Client: My target is a TilS substrate-binding domain-containing protein from Intrasporangiaceae, possibly just one domain of it: APAVRGRVWRRLLVAGGAPAGQLSARHTDACDRLVTDWHGQGPVHVPGPCLVRRREGRVHIEPHPRVE

The starting binder is this nanobody: QVQLVESGGGLVQTGDSLRLSCAASGRTFGIVTMGWFRQAPGKERELVAAISWSDGTTYYADFAKGRFTISRDNAKNMLYLRMSSLKPEDTAVYYCAAGTVIDPKNIANKDTYWGQGTQVTVSS

Backbone model:
Amino acid sequence: APAVRGRVWRRLLVAGGAPAGQLSARHTDACDRLVTDWHGQGPVHVPGPCLVRRREGRVHIEPHPRVE
Amino acid sequence: QVQLVESGGGLVQTGDSLRLSCAASGRTFGIVTMGWFRQAPGKERELVAAISWSDGTTYYADFAKGRFTISRDNAKNMLYLRMSSLKPEDTAVYYCAAGTVIDPKNIANKDTYWGQGTQVTVSS
Repeated sequence: APAVRGRVWRRLLVAGGAPAGQLSARHTDACDRLVTDWHGQGPVHVPGPCLVRRREGRVHIEPHPRVE
Repeated sequence: QVQLVESGGGLVQTGDSLRLSCAASGRTFGIVTMGWFRQAPGKERELVAAISWSDGTTYYADFAKGRFTISRDNAKNMLYLRMSSLKPEDTAVYYCAAGTVIDPKNIANKDTYWGQGTQVTVSS
């Protein structure tokens, strides 16, 4: 169910380093679409030190690349 | 960079139990899965067990089911493997692994972090 998947995503993002108080449904919904509505989209930016990306059929929680 | 240090290996007898520990330190951003692999001489490294760091969901290789238990202590950044009913075929170097892939069964890939390994030898 969408609400259950949203809570799973929240726990995953926090485990990866995201500040719990800054996460919203916008973030978890975007992550969920990497699985449920894949179109080859780029990484999902979430609060904290990581982004979420689908590569080679697998979803990763990756540290931010440097941006200058 | 995350650093993984295994401990608890040793020489034991068939039927014995042993608990392996893995301490994770350093930068752990993105680490959402951890697991144990093993490699016997002349064989390929194989997954033993893996666990989700978010909710504790586990995955076990068939040979480990019923005999091995993976567990974690998130507060201490520790991963454990309790091995019971050990057999000579369990003799291997056991490696702690950490990954960014959210599905524990897919933890091994080119971005996986590995420890140095701890030897487990089971005599007949």

How does it sit?

Consultant: Every structure and binding effect here is a computed prediction, not a measurement. Numbering is sequential along each chain, with no antibody scheme. In CDR3, binder Thr100 and Ile102 form backbone hydrogen bonds with a target strand, at Ile61 and Val59 respectively, while binder Asp111 makes a salt bridge with target Arg55. CDR1 and CDR2 reach the target's helical residues Arg11, Leu12, Ala15 and Gly16.

Client: The first round is p.Val32Thr + p.Asn106Asp. Val32 in CDR1 packs against target Ala15 and Ile61, and Asn106 in CDR3 against target Arg58. Which way does binding move?

Consultant: Downward, in the prediction, with no reliable pose. A hydroxyl may suit that nonpolar patch poorly, but either mutation could be responsible.

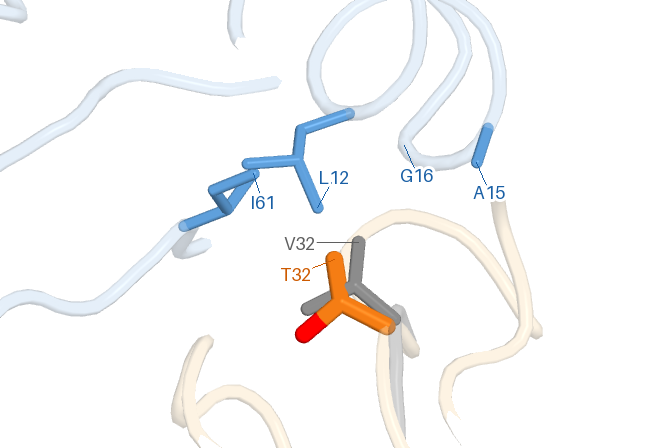
Close-up of p.Val32Thr near target Ala15 and Ile61, with the old side chain gray, the new one orange and target residues blue. In every panel, a dashed line is a polar contact in that particular model; the description keeps to bonds found in a majority of the models.

Client: Take p.Ser54Arg + p.Asn109Met. Ser54 in CDR2 rests on target Arg11 and Leu12; Asn109 in CDR3 grazes target Arg58 and His60. Does this variant hold on as well?

Consultant: No, its predicted hold is weaker and its placement uncertain. A long, positive side chain beside target Arg11 could be repelled, though Met109 may contribute.

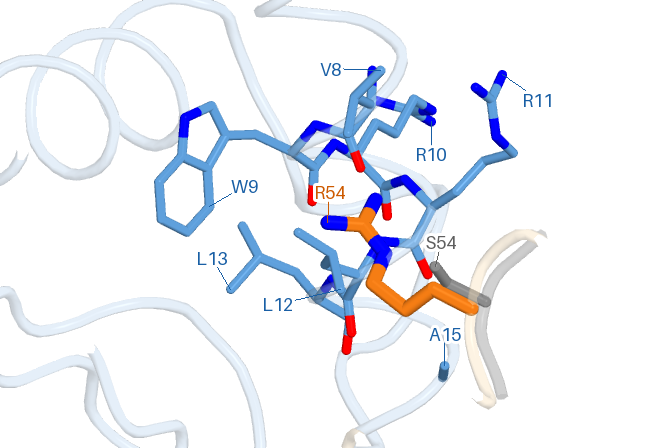
p.Ser54Arg overlaid on the earlier pose, near target Arg10, Arg11 and Leu12.

Client: Ala108 in CDR3 hydrogen-bonds to target Arg58 through its backbone. Does p.Ala108His bind more tightly than the baseline?

Consultant: No, less tightly, by prediction. No dependable pose emerges; perhaps the larger ring disturbs the loop shape presenting that backbone.

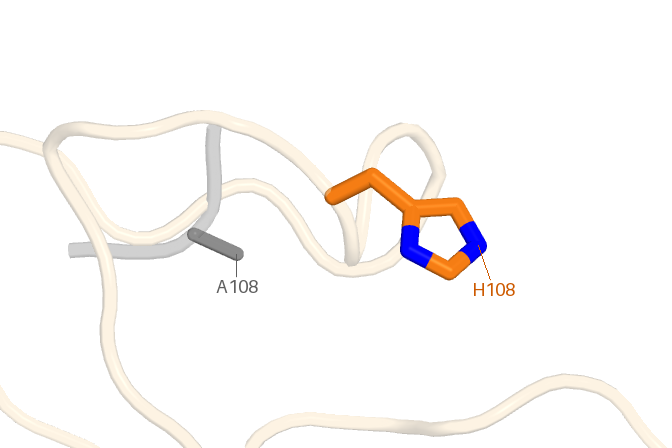
p.Ala108His overlaid on the earlier pose, with no target residue close enough to draw.

Client: Gly30 in CDR1 shares a backbone hydrogen bond with target Gly16. Where does p.Gly30Phe take binding?

Consultant: Predicted binding falls, and the pose is unresolved. Glycine allows backbone shapes and close approaches that phenylalanine may not.

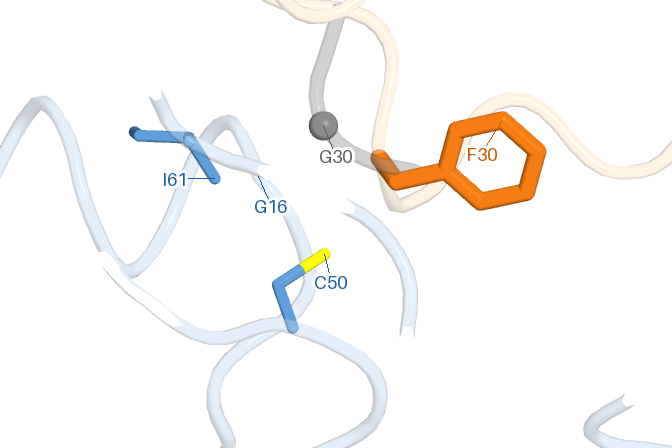
p.Gly30Phe with target Gly16, Cys50 and Ile61.

Client: Now p.Ile102Tyr + p.Asn106Met. Ile102 nestles among target Trp9, Leu12, Val59 and Ile61, and Asn106 lies against target Arg58. Is the grip preserved?

Consultant: No, it is modelled as weaker, without a trustworthy pose. Tyrosine may be too bulky and polar for that hydrophobic cluster, though its effect is entangled with methionine's.

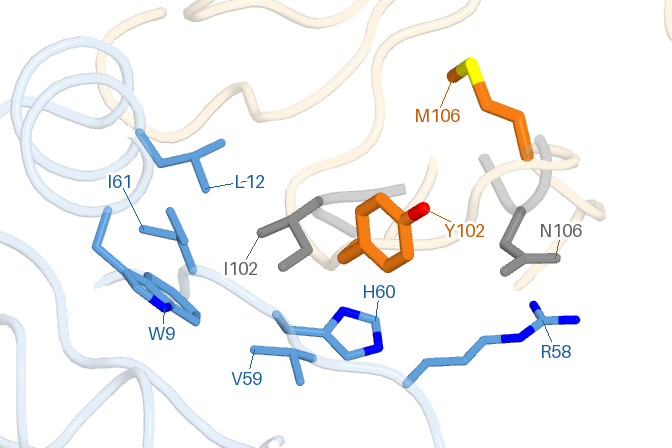
p.Ile102Tyr + p.Asn106Met overlaid on the earlier pose, with target Trp9, Leu12, Arg58 and Val59.

Client: p.Gly30Ser + p.Lys110Leu changes the glycine bonded to target Gly16 and a CDR3 lysine near the like charge of target Arg55. Is binding tighter?

Consultant: No, it is predicted to be looser, with no clear placement. Any relief from repulsion may be outweighed by losing glycine, but the two aren't separated.

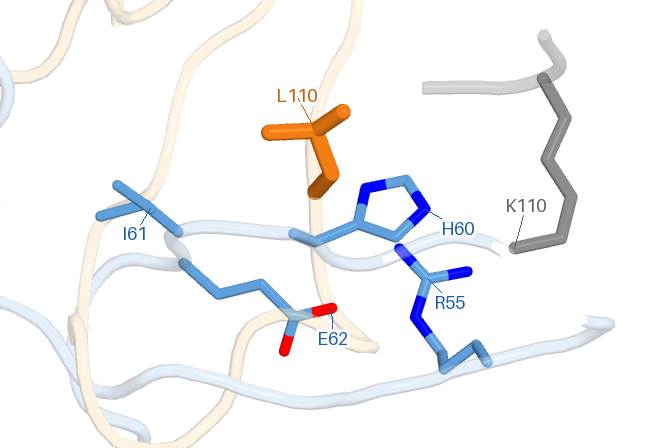
p.Lys110Leu overlaid on the earlier pose, near target Arg55, His60 and Glu62.

Client: Thr100 hydrogen-bonds to target His60, and both packs and pairs backbones with target Ile61. Which direction for p.Thr100Val?

Consultant: Downward, as computed, and the pose is uncertain. Valine keeps threonine's shape but lacks its hydroxyl, suggesting that the bond to His60 matters.

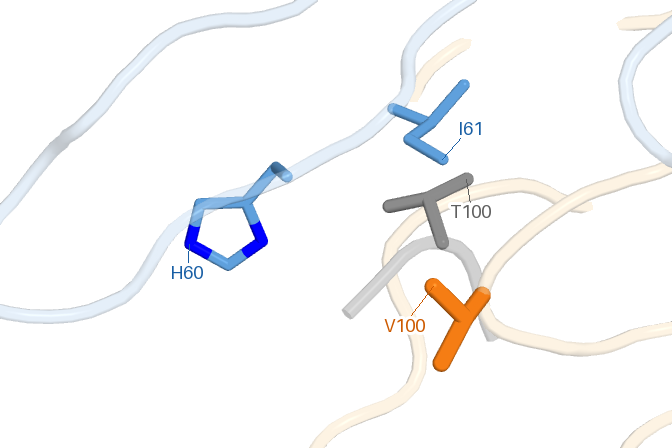
p.Thr100Val with target His60 and Ile61.

Client: Does p.Gly30Leu, again replacing the partner of target Gly16, hold on as well as the baseline?

Consultant: No, less well in the prediction, with no settled pose. Phenylalanine and leucine each fare worse alone, so this loop probably needs glycine's smallness or flexibility.

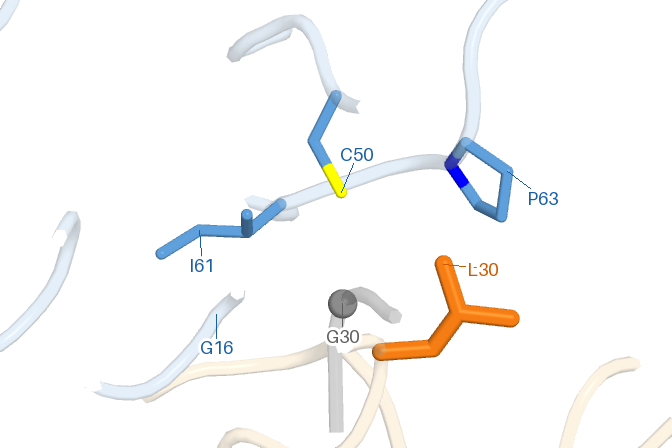
p.Gly30Leu overlaid on the earlier pose, with target Gly16, Cys50, Ile61 and Pro63.

Client: Consider p.Val32Pro + p.Asn106Glu, at the valine on target Ala15 and Ile61 and the asparagine on target Arg58. Does it bind more tightly?

Consultant: Yes, predicted binding is tighter, and this becomes the baseline. Pro32 only brushes Ile61, and Glu106 packs on Arg58. Binder Phe29, Trp53 and Thr100 gain packing on target Pro63, Ala15 and His60 respectively, while binder Gly30 loses its bond to target Gly16. Proline may reshape CDR1, and glutamate may complement Arg58 with more reach than aspartate, but neither is tested alone.

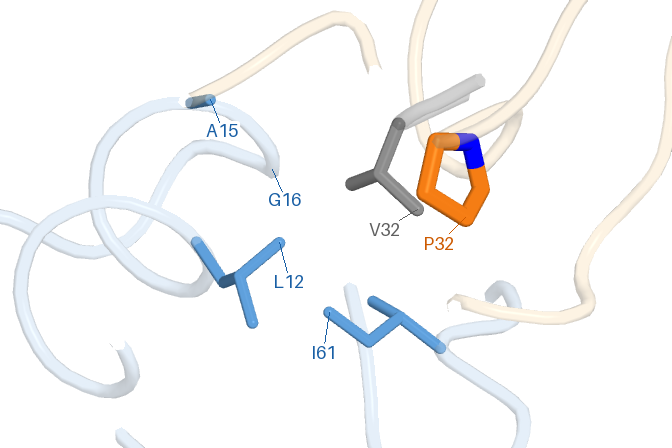
p.Val32Pro with target Leu12, Ala15, Gly16 and Ile61.

Client: Trp53 in CDR2 now covers target Ala15 and Gly16, and Val101 in CDR3 touches target Arg58 and His60. How does binding move with p.Trp53Asn + p.Val101Tyr?

Consultant: Sharply downward, in the prediction, leaving no credible pose. Asparagine gives up a broad aromatic surface and tyrosine may crowd the strand; either could do the damage.

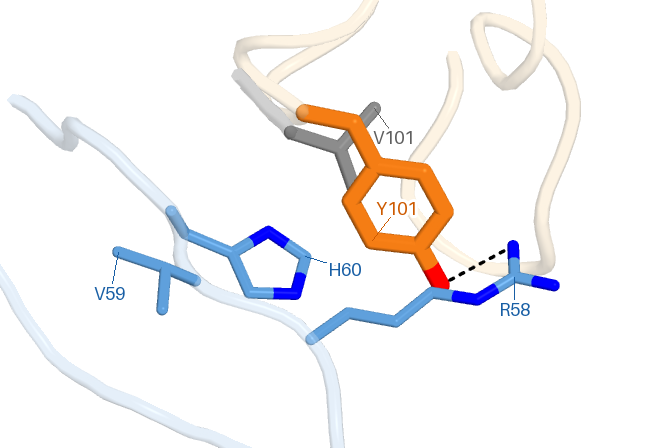
p.Val101Tyr with target Arg58, Val59 and His60.

Client: With p.Ile102Met + p.Asp111Glu, the old residues supply packing on target Trp9, Val59 and Ile61 and the salt bridge to target Arg55. Does the hold survive?

Consultant: No, it is predicted to be far weaker, and the placement is unreliable. Both mutations keep the general chemistry, so shape or reach probably matters at one site or both.

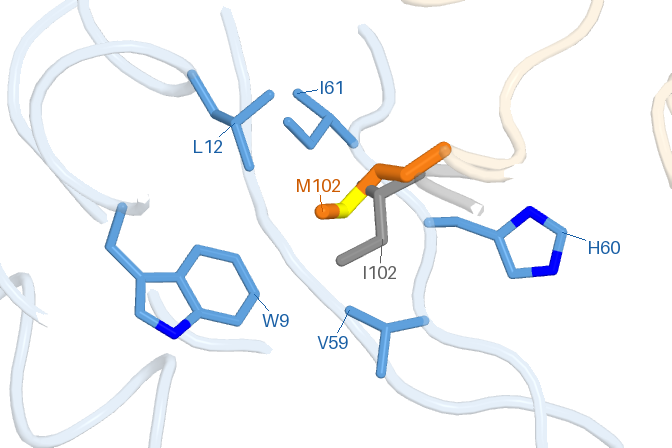
p.Ile102Met with target Trp9, Leu12, Val59 and Ile61.

Client: Binder Asp55 in CDR2 just skims target Arg11, and Gly99 in CDR3 has no steady contact. Is p.Asp55Glu + p.Gly99Ser tighter than the baseline?

Consultant: Yes, tighter as modelled, so both carry forward. Neither new residue touches the target consistently. Instead, binder Trp53 gains a hydrogen bond to target Leu12's backbone and packing on target Ile61, and binder Asn109 settles against target Arg58. The benefit looks indirect, perhaps through loop positioning, and belongs to the pair.

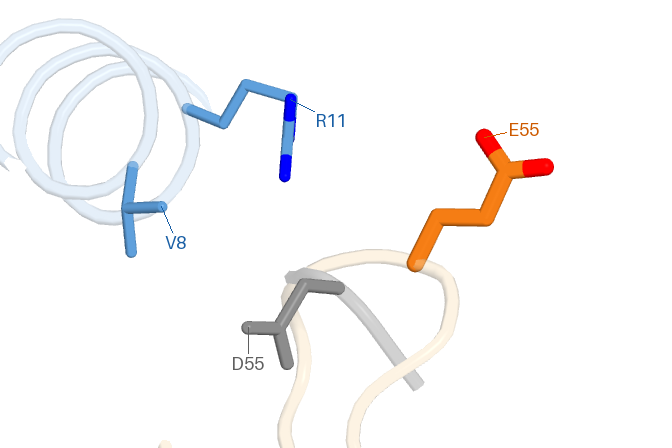
p.Asp55Glu with target Val8 and Arg11.

Client: Lys110 sits near target Arg55 and now also forms a salt bridge with target Glu56. Which way does p.Lys110Pro move things?

Consultant: Predicted binding stays about flat, so the baseline stands. Pro110 only grazes target Arg58. Removing an attraction and a repulsion together may roughly cancel out.

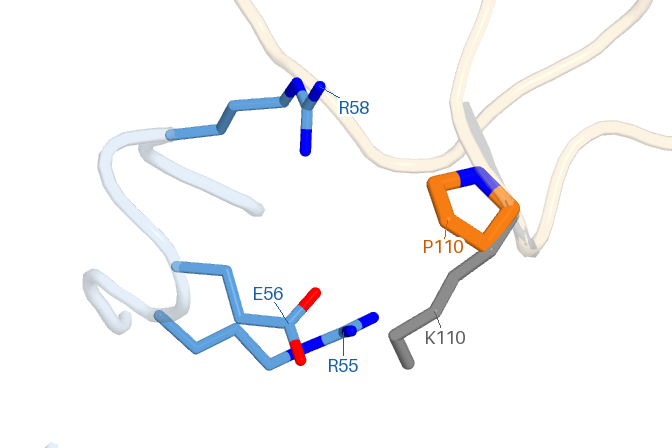
p.Lys110Pro with target Arg55, Glu56 and Arg58.

Client: Next is p.Gly30Asp + p.Thr100Ser. Gly30 now lacks a steady contact; Thr100 bonds to target His60 and Ile61 and packs on target Glu62. Does it hold on as well?

Consultant: No, far less well, by prediction. Asp30 packs on target Pro63, and Ser100 keeps the hydrogen bonds but not the Glu62 packing. Binder Trp53 and Ser54 lose their respective bond and packing with target Leu12. Threonine's methyl may matter, but so may glycine's freedom.

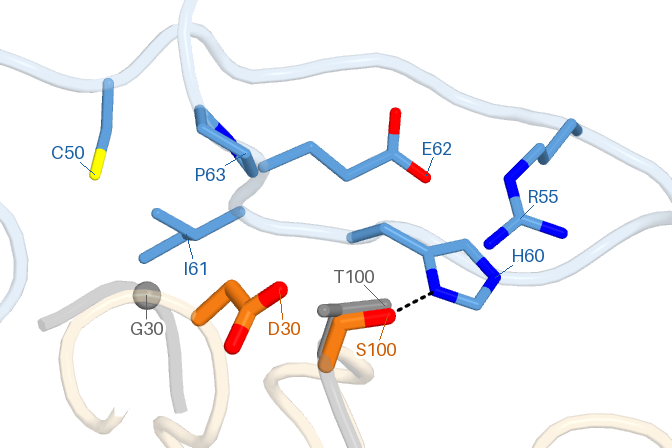
p.Gly30Asp + p.Thr100Ser with target Cys50, His60, Ile61, Glu62 and Pro63.

Client: Arg27 in CDR1 brushes target Pro63, and Ser54 packs on target Leu12. Does p.Arg27Tyr + p.Ser54Asn bind more tightly?

Consultant: No, it is expected to bind less tightly, although binder Pro32 gains packing on target Ile61. Tyr27 finds no lasting contact, and Asn54 only skims target Arg11, Leu12 and Ala15. Small serine may fit the helix better, though this pair cannot establish that.

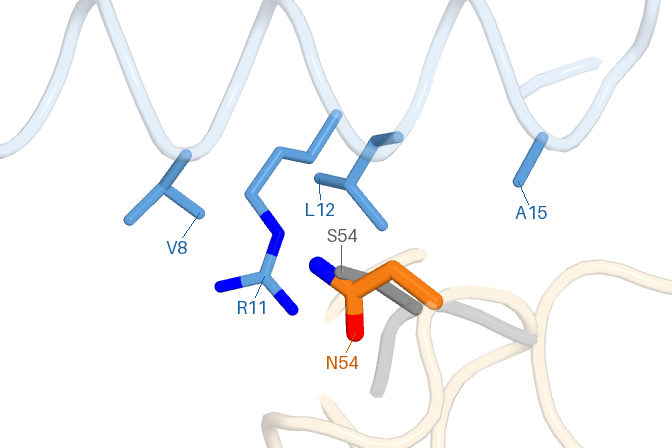
p.Ser54Asn with target Arg11, Leu12 and Ala15.

Client: Ile31 in CDR1 makes no steady target contact. Where does binding go with p.Ile31Phe?

Consultant: Upward, in the prediction, making this the baseline. Phe31 has no steady contact either, but neighbouring Pro32 now packs on target Ile61. The ring may support the loop from within; the contacts alone don't settle it.

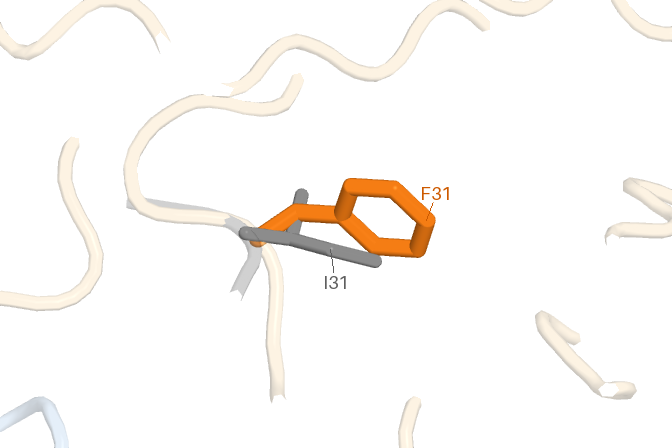
p.Ile31Phe, with no target residue close enough to draw.

Client: Asn109 rests against target Arg58. Does p.Asn109Trp keep as good a hold?

Consultant: No, the computed hold is weaker. Trp109 makes no consistent contact, though Arg58 gains a backbone hydrogen bond from binder Glu106 and a salt bridge with binder Asp111. Those additions don't explain the decline; a large side chain may simply fit this loop poorly.

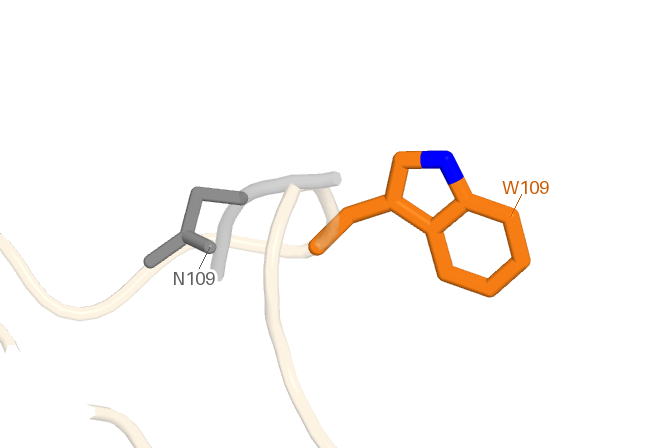
p.Asn109Trp with the old binder overlaid on the new pose and no target residue close enough to draw.

Client: In p.Arg27Tyr + p.Thr100Leu, the arginine grazes target Pro63, while the threonine bonds to target His60 and Ile61 and packs on His60 and Glu62. Is this tighter?

Consultant: No, it is predicted to be much looser. Tyr27 still grazes Pro63. Leu100 keeps the backbone bond and His60 packing but loses the His60 hydrogen bond and Glu62 contact, and binder Pro32 slips off Ile61. As with valine, the missing hydroxyl is a plausible cause, though Tyr27 may contribute.

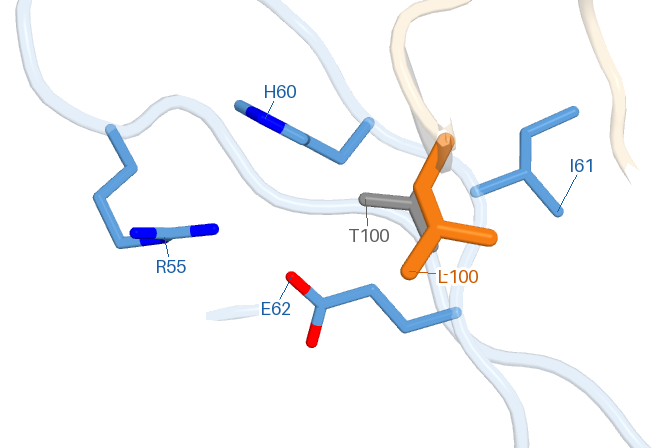
p.Thr100Leu with target His60, Ile61 and Glu62.

Client: Which design comes out best overall?

Consultant: The one carrying p.Ile31Phe + p.Val32Pro + p.Asp55Glu + p.Gly99Ser + p.Asn106Glu. Its predicted binding is far better than the start's, with a confidently modelled interface: QVQLVESGGGLVQTGDSLRLSCAASGRTFGFPTMGWFRQAPGKERELVAAISWSEGTTYYADFAKGRFTISRDNAKNMLYLRMSSLKPEDTAVYYCAASTVIDPKEIANKDTYWGQGTQVTVSS

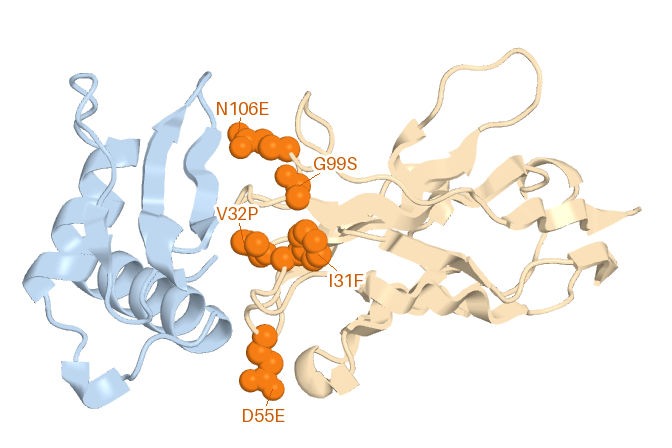
The whole final complex, with the target pale blue, the binder pale orange and side chains that differ from the start as orange spheres.

Client: So what does this target want from a binder?

Consultant: The predictions favor CDR3 backbone pairing with target Val59 and Ile61. Around it, they favor threonine at binder position 100, offering a hydroxyl to target His60, compact Val101, and branched, hydrophobic Ile102 among target Trp9, Leu12, Val59 and Ile61. Binder Asp111 supplies negative charge for target Arg55, while Glu106 and Asn109 flank target Arg58.

They also favor aromatic cover, with binder Trp53 on the target helix, small Ser54 beside it, and Phe29 across target Cys50 and Ile61 to Pro63. Keep binder Phe31 and Pro32, along with Glu55 and Ser99, which seem to help indirectly. Avoid replacing binder Gly30 or Thr100, or adding bulk at 108 or 109. Enlarging 54, 101 or 102 also looks unfavorable, though that evidence comes only from paired mutations.